# Worked trials on a binder for the pilus assembly protein PilZ

The most distinctive residue of this site is a tyrosine, set in a helix near the end of the target chain. The target is the type IV pilus assembly protein PilZ from Simiduia, possibly one domain of it. The binder is a small protein of 64 residues. Nobody has made or tested any binder described here: the structures and the effects on binding alike are computed predictions.

Target sequence: MKFEGLKLLPGSPLQLQFKHSPDIRERSVLVGYIKKNSVIVSTPTVNGGARAVKVGEQLNVRLFSNECNSAIAFSSQIIHVTVSPTPLLYLEYPTEIATGEVRKAVRVSTNLISTIKIDGKSLSATIVDLSTTGCRLDSQHALGELGSRFTLVTKMEAAGSPHIIQLNCEIKALISEDDGKNHYVYGLAFGDLKDEAKLILHAFVYFQLRQ

Starting binder sequence: DEITTYPLKETNITIEYSDSGKVTLISKDKTISFKLSEEDFKKLLEDLKGYSIKNKNGKEVPPQ

Computed backbone of the complex, before any changes:
């Protein structure tokens, strides 16, 4: 895939990883680009001032592409630096970019009784299908429109030990609806998880593959 | 048992995989172990990293 195929807009967030500081990722934004010429990004701020940089400095550029729903990375180097009126970096235009492949998530059938925490209320529901990124939720209540967010609380047994886990959820789909039976099935995506919840969720899903 | 260790950047999670097929997931407060095939372990590792990126040379580029 070529850089211009990402259809990035000015202001798109980037992370810069300078090769002299490989463990540090510094925030930047896309200003623009000239096809086959240069990519223009903001100079990262360090300690309240523009980062010290020089022409020829090598870096990796990282971003998330909504167009591809994937992490994107490419290597480049600084070809020009401006300080005034705004600190900017001109980067060598990449000839190739690395794009992530979206793979099918591992899914397991479940029957996990759960509690929905929404608008100060607690509602009962059942997780009937689960992956490490989302689930299908069988609810007797309408939970909101696409993009609505709530917390699920459920108990997962991982390696013989029960764990209570909170999952921040966003409605991605209404898979089925039967208002006459108060029966709604939602497809949910999980938001960022704390490390312990991430560990338990991954253990549960992959342990269930053995069952 | 020979154990290969996979620390995850930007997390407190470490993964160990033994040549006997035992995966161990480690955080500050929890350690969870179970048997997992090498094929399924690779999927688990990708899930915890969040994605897999390949460049044109076929080499995997590390996730964020």

The tyrosine is Y206 of the target. Around it, on the same helical face, lie H202, A203 and F207, with L199 a little further off. Charge frames this greasy patch: acidic D195 and E196 on one side, basic K198, R103 and R210 elsewhere.

In the starting model, the binder's F34, L36, K43, L44 and D47 all touch Y206. Its I13, L25 and I32 cover L199, while E46 and D47 form salt bridges with R103. Each trial below makes one replacement in the template, the best design so far. A replacement joins the template only if it is predicted to improve binding.

## Trial 1: T to S at position 11

Q: Position 11 of the binder lies in a loop. What happens when its threonine becomes serine, which keeps the hydroxyl but loses a methyl group?

A: This replacement is predicted to be damaging, so the template stays as it is. T11 only grazes the target's D195 and K198. The serine variant yields no reliable model of the complex, so there are no new contacts to compare, and the old ones are too slight to explain the loss.

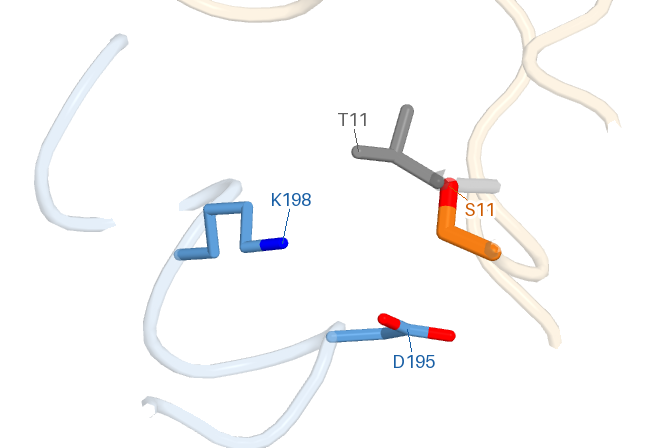
T to S at position 11, with the old side chain in gray, the new one in orange and the target's D195 and K198 in blue. The close-ups each come from a single predicted structure, whose polar contacts are dashed; the text counts only contacts that most of the models share.

## Trial 2: V to I at position 61

Q: Position 61 is in a loop near the end of the binder. Does isoleucine, one carbon larger than valine, serve better there?

A: No; the change is predicted to be deleterious, and V61 remains. The valine rests against the target's A98. The modelling gives no dependable placement for isoleucine, though its extra bulk may be hard to fit.

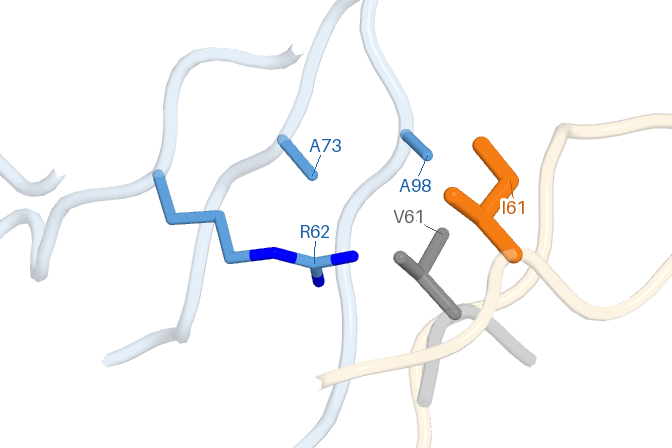
V to I at position 61, shown with the target's R62, A73 and A98.

## Trial 3: I to H at position 26

Q: Position 26 sits in the binder's third strand. Can histidine, a polar ring, replace isoleucine?

A: Histidine is predicted to be damaging here, and the template is unchanged. I26 makes only slight contact with the target's L199, and the variant's pose is too uncertain to read. One possible reason is that histidine, being more polar, is a poorer neighbor for a leucine.

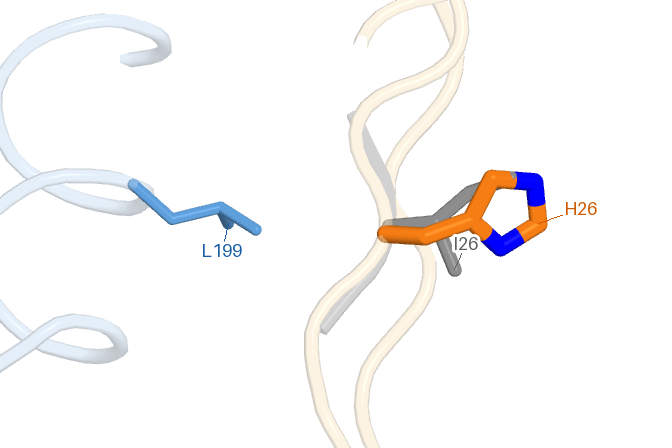
I to H at position 26, with the variant laid onto the earlier design's pose and the target's L199 drawn.

## Trial 4: L to F at position 44

Q: Position 44 is in the binder's helix. What does a larger, aromatic side chain do in place of leucine?

A: Phenylalanine is predicted to be strongly deleterious, so L44 stays. The leucine lies against H202 and Y206 of the target, and its backbone hydrogen-bonds to Y206. No trustworthy pose emerges for the variant. The likeliest reading is that the ring is too big for the space leucine fills.

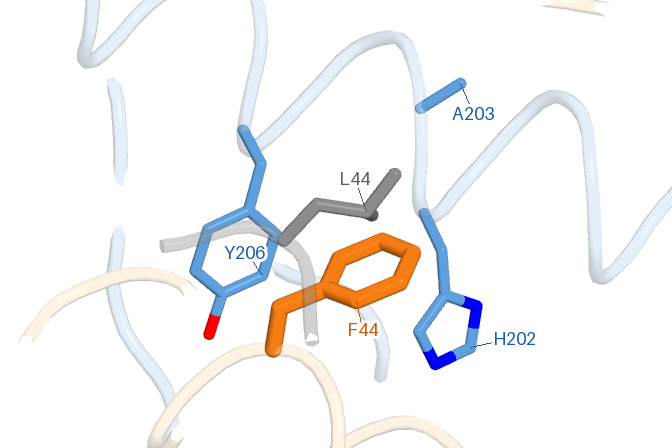
L to F at position 44, shown with the target's H202, A203 and Y206.

## Trial 5: K to E at position 42

Q: Position 42 is also in the helix. What follows from reversing its charge, from lysine to glutamate?

A: The reversal is predicted to be damaging, and the template keeps its lysine. K42 has no lasting contact with the target, and the glutamate variant cannot be placed with confidence. The contacts therefore offer no explanation.

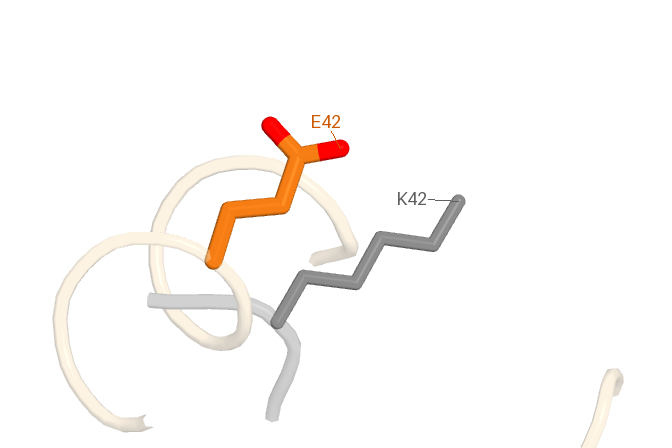
K to E at position 42, where no target residue is close enough to be drawn.

## Trial 6: K to P at position 35

Q: Position 35 is in the binder's fourth strand. Is proline, rigid and uncharged, an acceptable substitute for lysine?

A: It is predicted to be advantageous, and P35 enters the template. The lysine scarcely meets the target's R210, whereas at P35 the binder's backbone hydrogen-bonds to that arginine. This firmer contact with R210 is probably part of the gain.

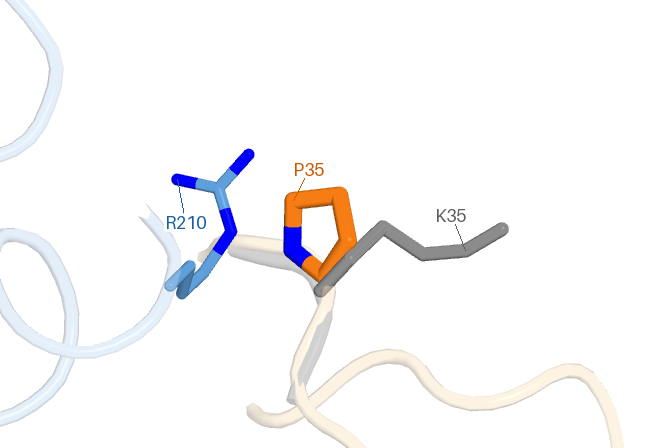
K to P at position 35, with the old binder laid onto the new pose and the target's R210 drawn.

## Trial 7: L to F at position 48

Q: Position 48 is in the loop just after the helix. How does phenylalanine compare with leucine there?

A: Phenylalanine is predicted to be beneficial, and the template now carries F48 as well as P35. Both side chains touch the same target residues, K198 and H202, but the binder shifts in the model. Its D47 gains contact with H202 while L44 gives it up. The broader aromatic surface may suit H202 better, though the shift makes this uncertain.

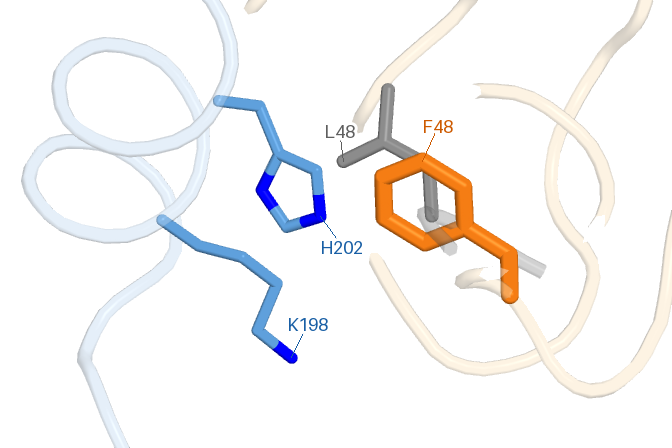
L to F at position 48, shown with the target's K198 and H202.

## Trial 8: L to D at position 44

Q: Back in the helix, can leucine at position 44 give way to a short, negatively charged aspartate?

A: This is predicted to be severely damaging, and L44 is kept. In the current template L44 packs against Y206 and hydrogen-bonds to it through its backbone. The aspartate variant has no reliable pose. A charged side chain is probably a poor stand-in for a greasy one against the tyrosine.

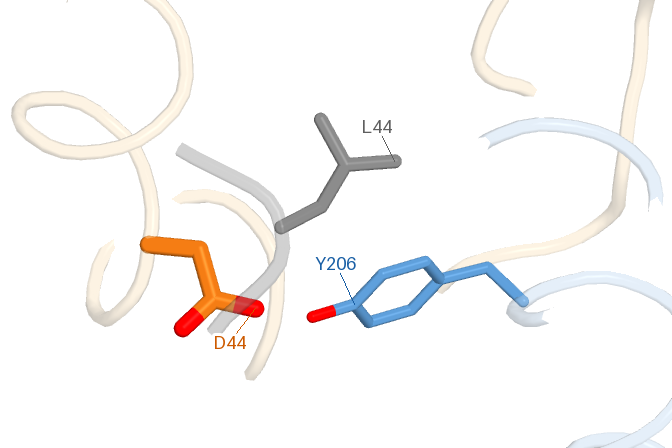
L to D at position 44, with the variant laid onto the earlier design's pose and the target's Y206 drawn.

## Trial 9: S to L at position 27

Q: Position 27 is in the third strand. What changes when small, polar serine becomes leucine?

A: Leucine is predicted to be advantageous, and L27 joins the template. The serine hydrogen-bonds to the target's E196; the leucine gives that up and instead packs on D195, E196 and L199. Nearby, the binder's K30 trades I200 for L199, I13 leaves D195, and D29 no longer sits close to the like-charged E196. Greasy contact with L199 plausibly outweighs the lost hydrogen bond.

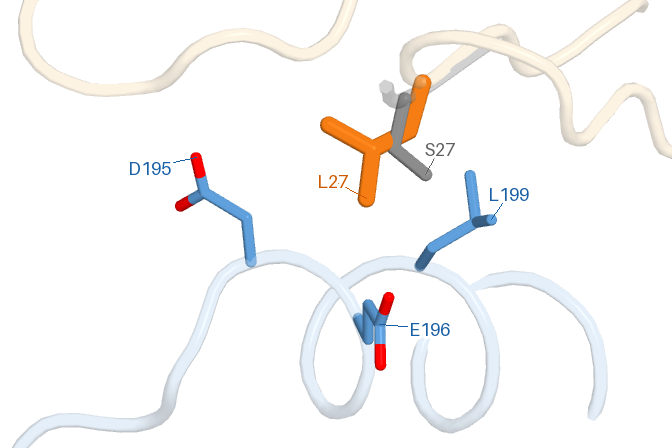
S to L at position 27, shown with the target's D195, E196 and L199.

## Trial 10: L to Y at position 44

Q: Would tyrosine, an aromatic ring with a hydroxyl, do at position 44?

A: It is predicted to be strongly deleterious, and the template holds. L44 again loses its packing and backbone hydrogen bond to Y206 as far as can be told, since the variant's pose is not dependable. As with phenylalanine, excess size is a reasonable suspect.

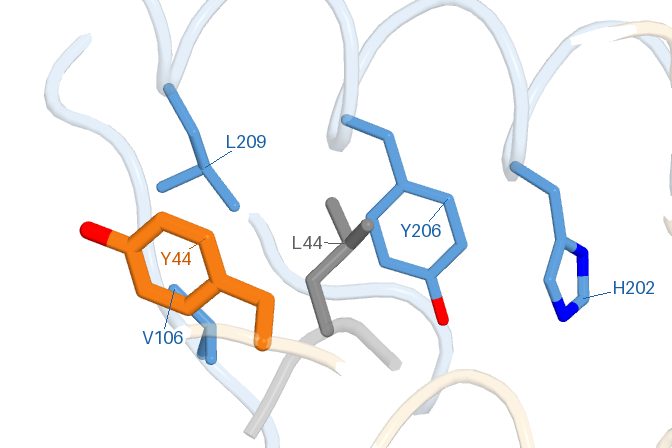
L to Y at position 44, shown with the target's V106, H202, Y206 and L209.

## Trial 11: L to K at position 27

Q: Position 27 now holds leucine, with the target's acidic residues nearby. Does a positively charged lysine do better?

A: Lysine is predicted to be highly damaging, so L27 remains. It still packs on D195 and E196 but loses L199, and the model shows no salt bridge to either acid. The binder also shifts: N12 loses its backbone hydrogen bond to D195 and P35 its packing on R210, while F48 gains K198 and Y51 gains R25 and L63. Loss of greasy contact with L199 probably matters, although the shift may contribute.

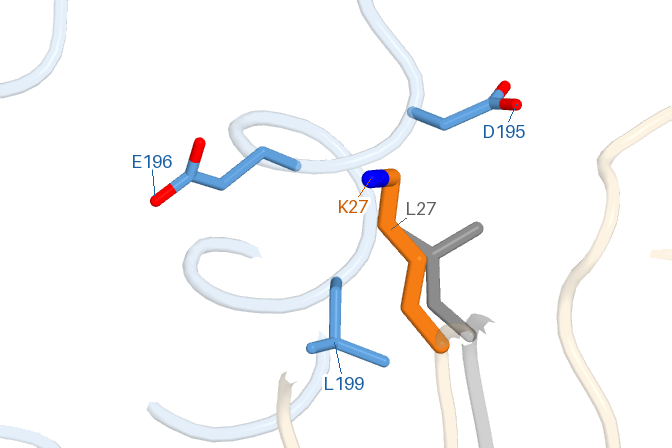
L to K at position 27, with the old binder laid onto the new pose and the target's D195, E196 and L199 drawn.

## Trial 12: E to D at position 46

Q: Position 46 is in the helix. Can aspartate, with the same charge on a shorter side chain, replace glutamate?

A: The replacement is predicted to be neutral, and the template keeps E46. The glutamate forms a salt bridge with the target's R103, which the aspartate loses, perhaps because it is too short. That this costs nothing suggests the salt bridge adds little to the predicted binding.

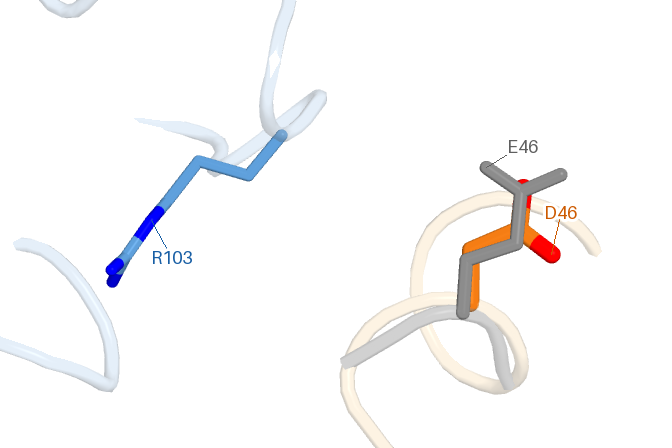
E to D at position 46, shown with the target's R103.

## Trial 13: I to A at position 32

Q: Position 32 is in the fourth strand. What if its isoleucine is cut back to alanine?

A: The cut is predicted to be tolerated, with no clear change, and I32 stays. Isoleucine packs on the target's A159, L199 and A203; alanine only skims them. L27 and K30 also lose L199, while F48 gains K198. The contacts do not explain why so much lost packing has so little effect.

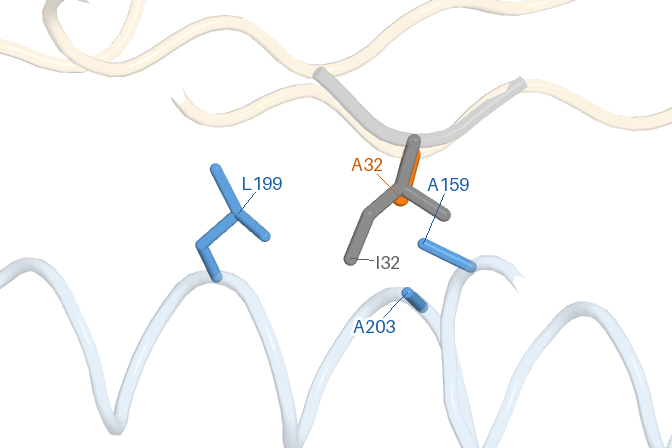
I to A at position 32, with the old binder laid onto the new pose and the target's A159, L199 and A203 drawn.

## Trial 14: T to R at position 11

Q: What does a long, positively charged arginine do at position 11?

A: Arginine is predicted to be profoundly deleterious, and T11 remains. This is so despite new salt bridges to the target's D192 and D195 and a side-chain hydrogen bond to the backbone of L193. The arginine also comes close to the like-charged R27 and K198, and this repulsion may contribute. The binder moves, N12 loses its hydrogen bond to D195, and L27 loses L199.

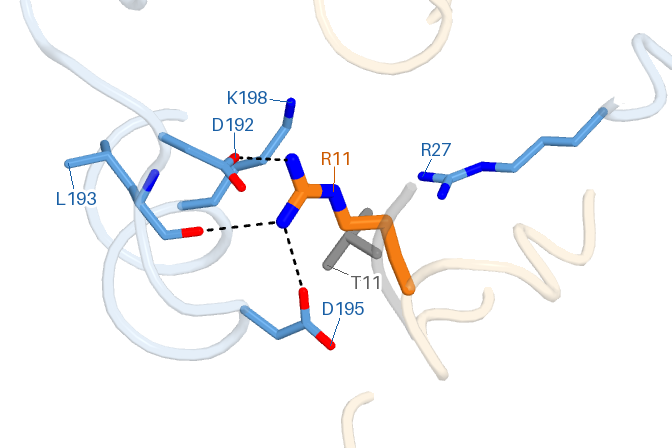
T to R at position 11, with the old binder laid onto the new pose and the target's R27, D192, L193, D195 and K198 drawn.

## Trial 15: P to E at position 35

Q: Position 35 now holds proline and lies near the target's R210. Would a negatively charged glutamate pair with it?

A: Glutamate is predicted to be very damaging, and P35 is retained. Proline packs on R210 and hydrogen-bonds to it through the backbone; glutamate hardly reaches it, and no salt bridge appears. The pose shifts too, with N12 losing D195 and L25 losing A203. Losing the hold on R210 is a likely factor.

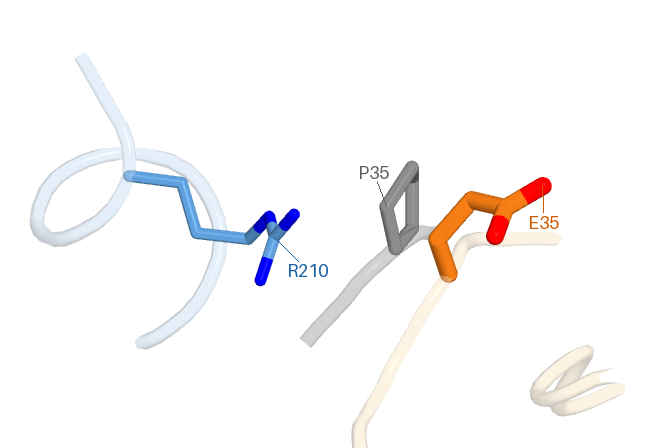
P to E at position 35, shown with the target's R210.

## Trial 16: T to Q at position 11

Q: Does glutamine, longer than threonine and uncharged, suit position 11?

A: It is predicted to be markedly deleterious, and the template is unaltered. Glutamine packs on K198, more than threonine manages, yet the binder shifts. N12 loses its backbone hydrogen bond to D195, and D47 loses H202. The longer side chain may be what disturbs its neighbors.

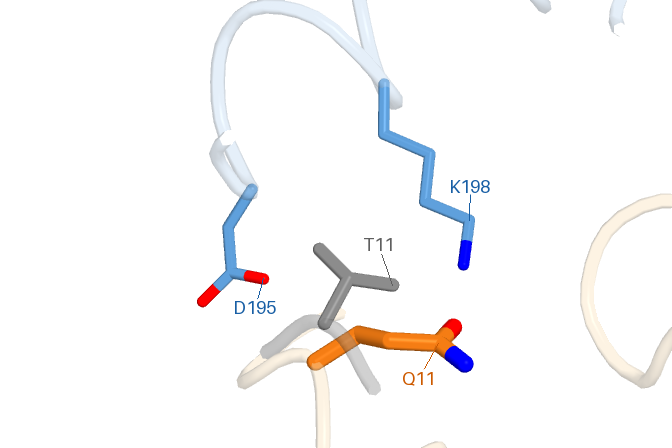
T to Q at position 11, with the old binder laid onto the new pose and the target's D195 and K198 drawn.

## Trial 17: T to I at position 11

Q: Does a greasy, branched isoleucine work at position 11?

A: Isoleucine is predicted to be heavily damaging, so threonine stays. The new side chain packs on K198, but L27 loses its contact with L199. A greasy side chain may gain little beside a charged lysine.

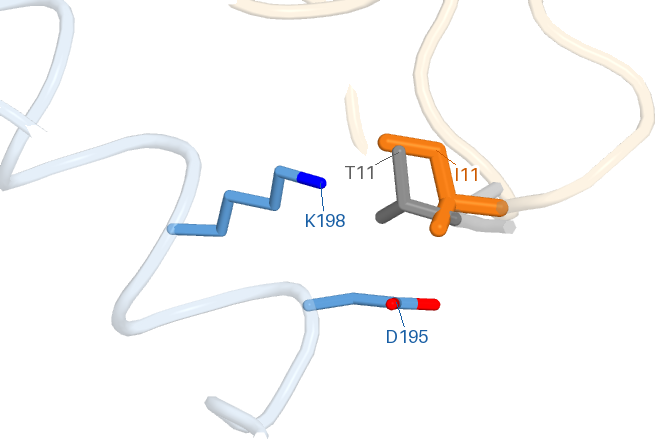
T to I at position 11, with the old binder laid onto the new pose and the target's D195 and K198 drawn.

## The best design

The best design is the template reached in trial 9, with P35, F48 and L27 together. It is predicted to bind far better than the start.

Final binder sequence: DEITTYPLKETNITIEYSDSGKVTLILKDKTISFPLSEEDFKKLLEDFKGYSIKNKNGKEVPPQ

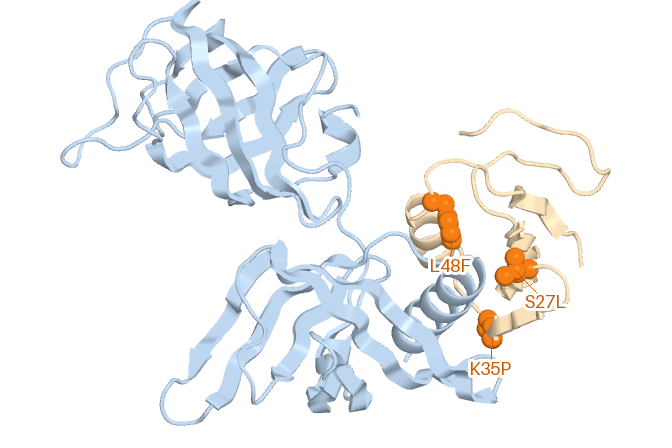
The whole final complex, with the target in pale blue, the binder in pale orange and the side chains that differ from the start as orange spheres.

## What this target wants from a binder

The predictions favor a greasy surface on the target's L199, A203 and Y206, with leucine at position 44 as its most demanding point. Phenylalanine, tyrosine and aspartate are all predicted to fail badly there, so both added bulk and charge are best avoided.

At position 27, near L199, leucine is favored over serine and lysine, even with acidic residues close by. At position 35, proline is favored over lysine and glutamate, the two variants that barely touch R210. At position 48, phenylalanine is favored over leucine, the only alternative tried.

Position 11 is best left as threonine: serine, arginine, glutamine and isoleucine are all predicted to do worse, even where they add contacts. More contact is therefore no guarantee of better predicted binding. Positions 46 and 32 are more forgiving, accepting aspartate and alanine respectively. The binder's F34, K43 and D47 also meet Y206, but no trial replaces them, so their importance remains open.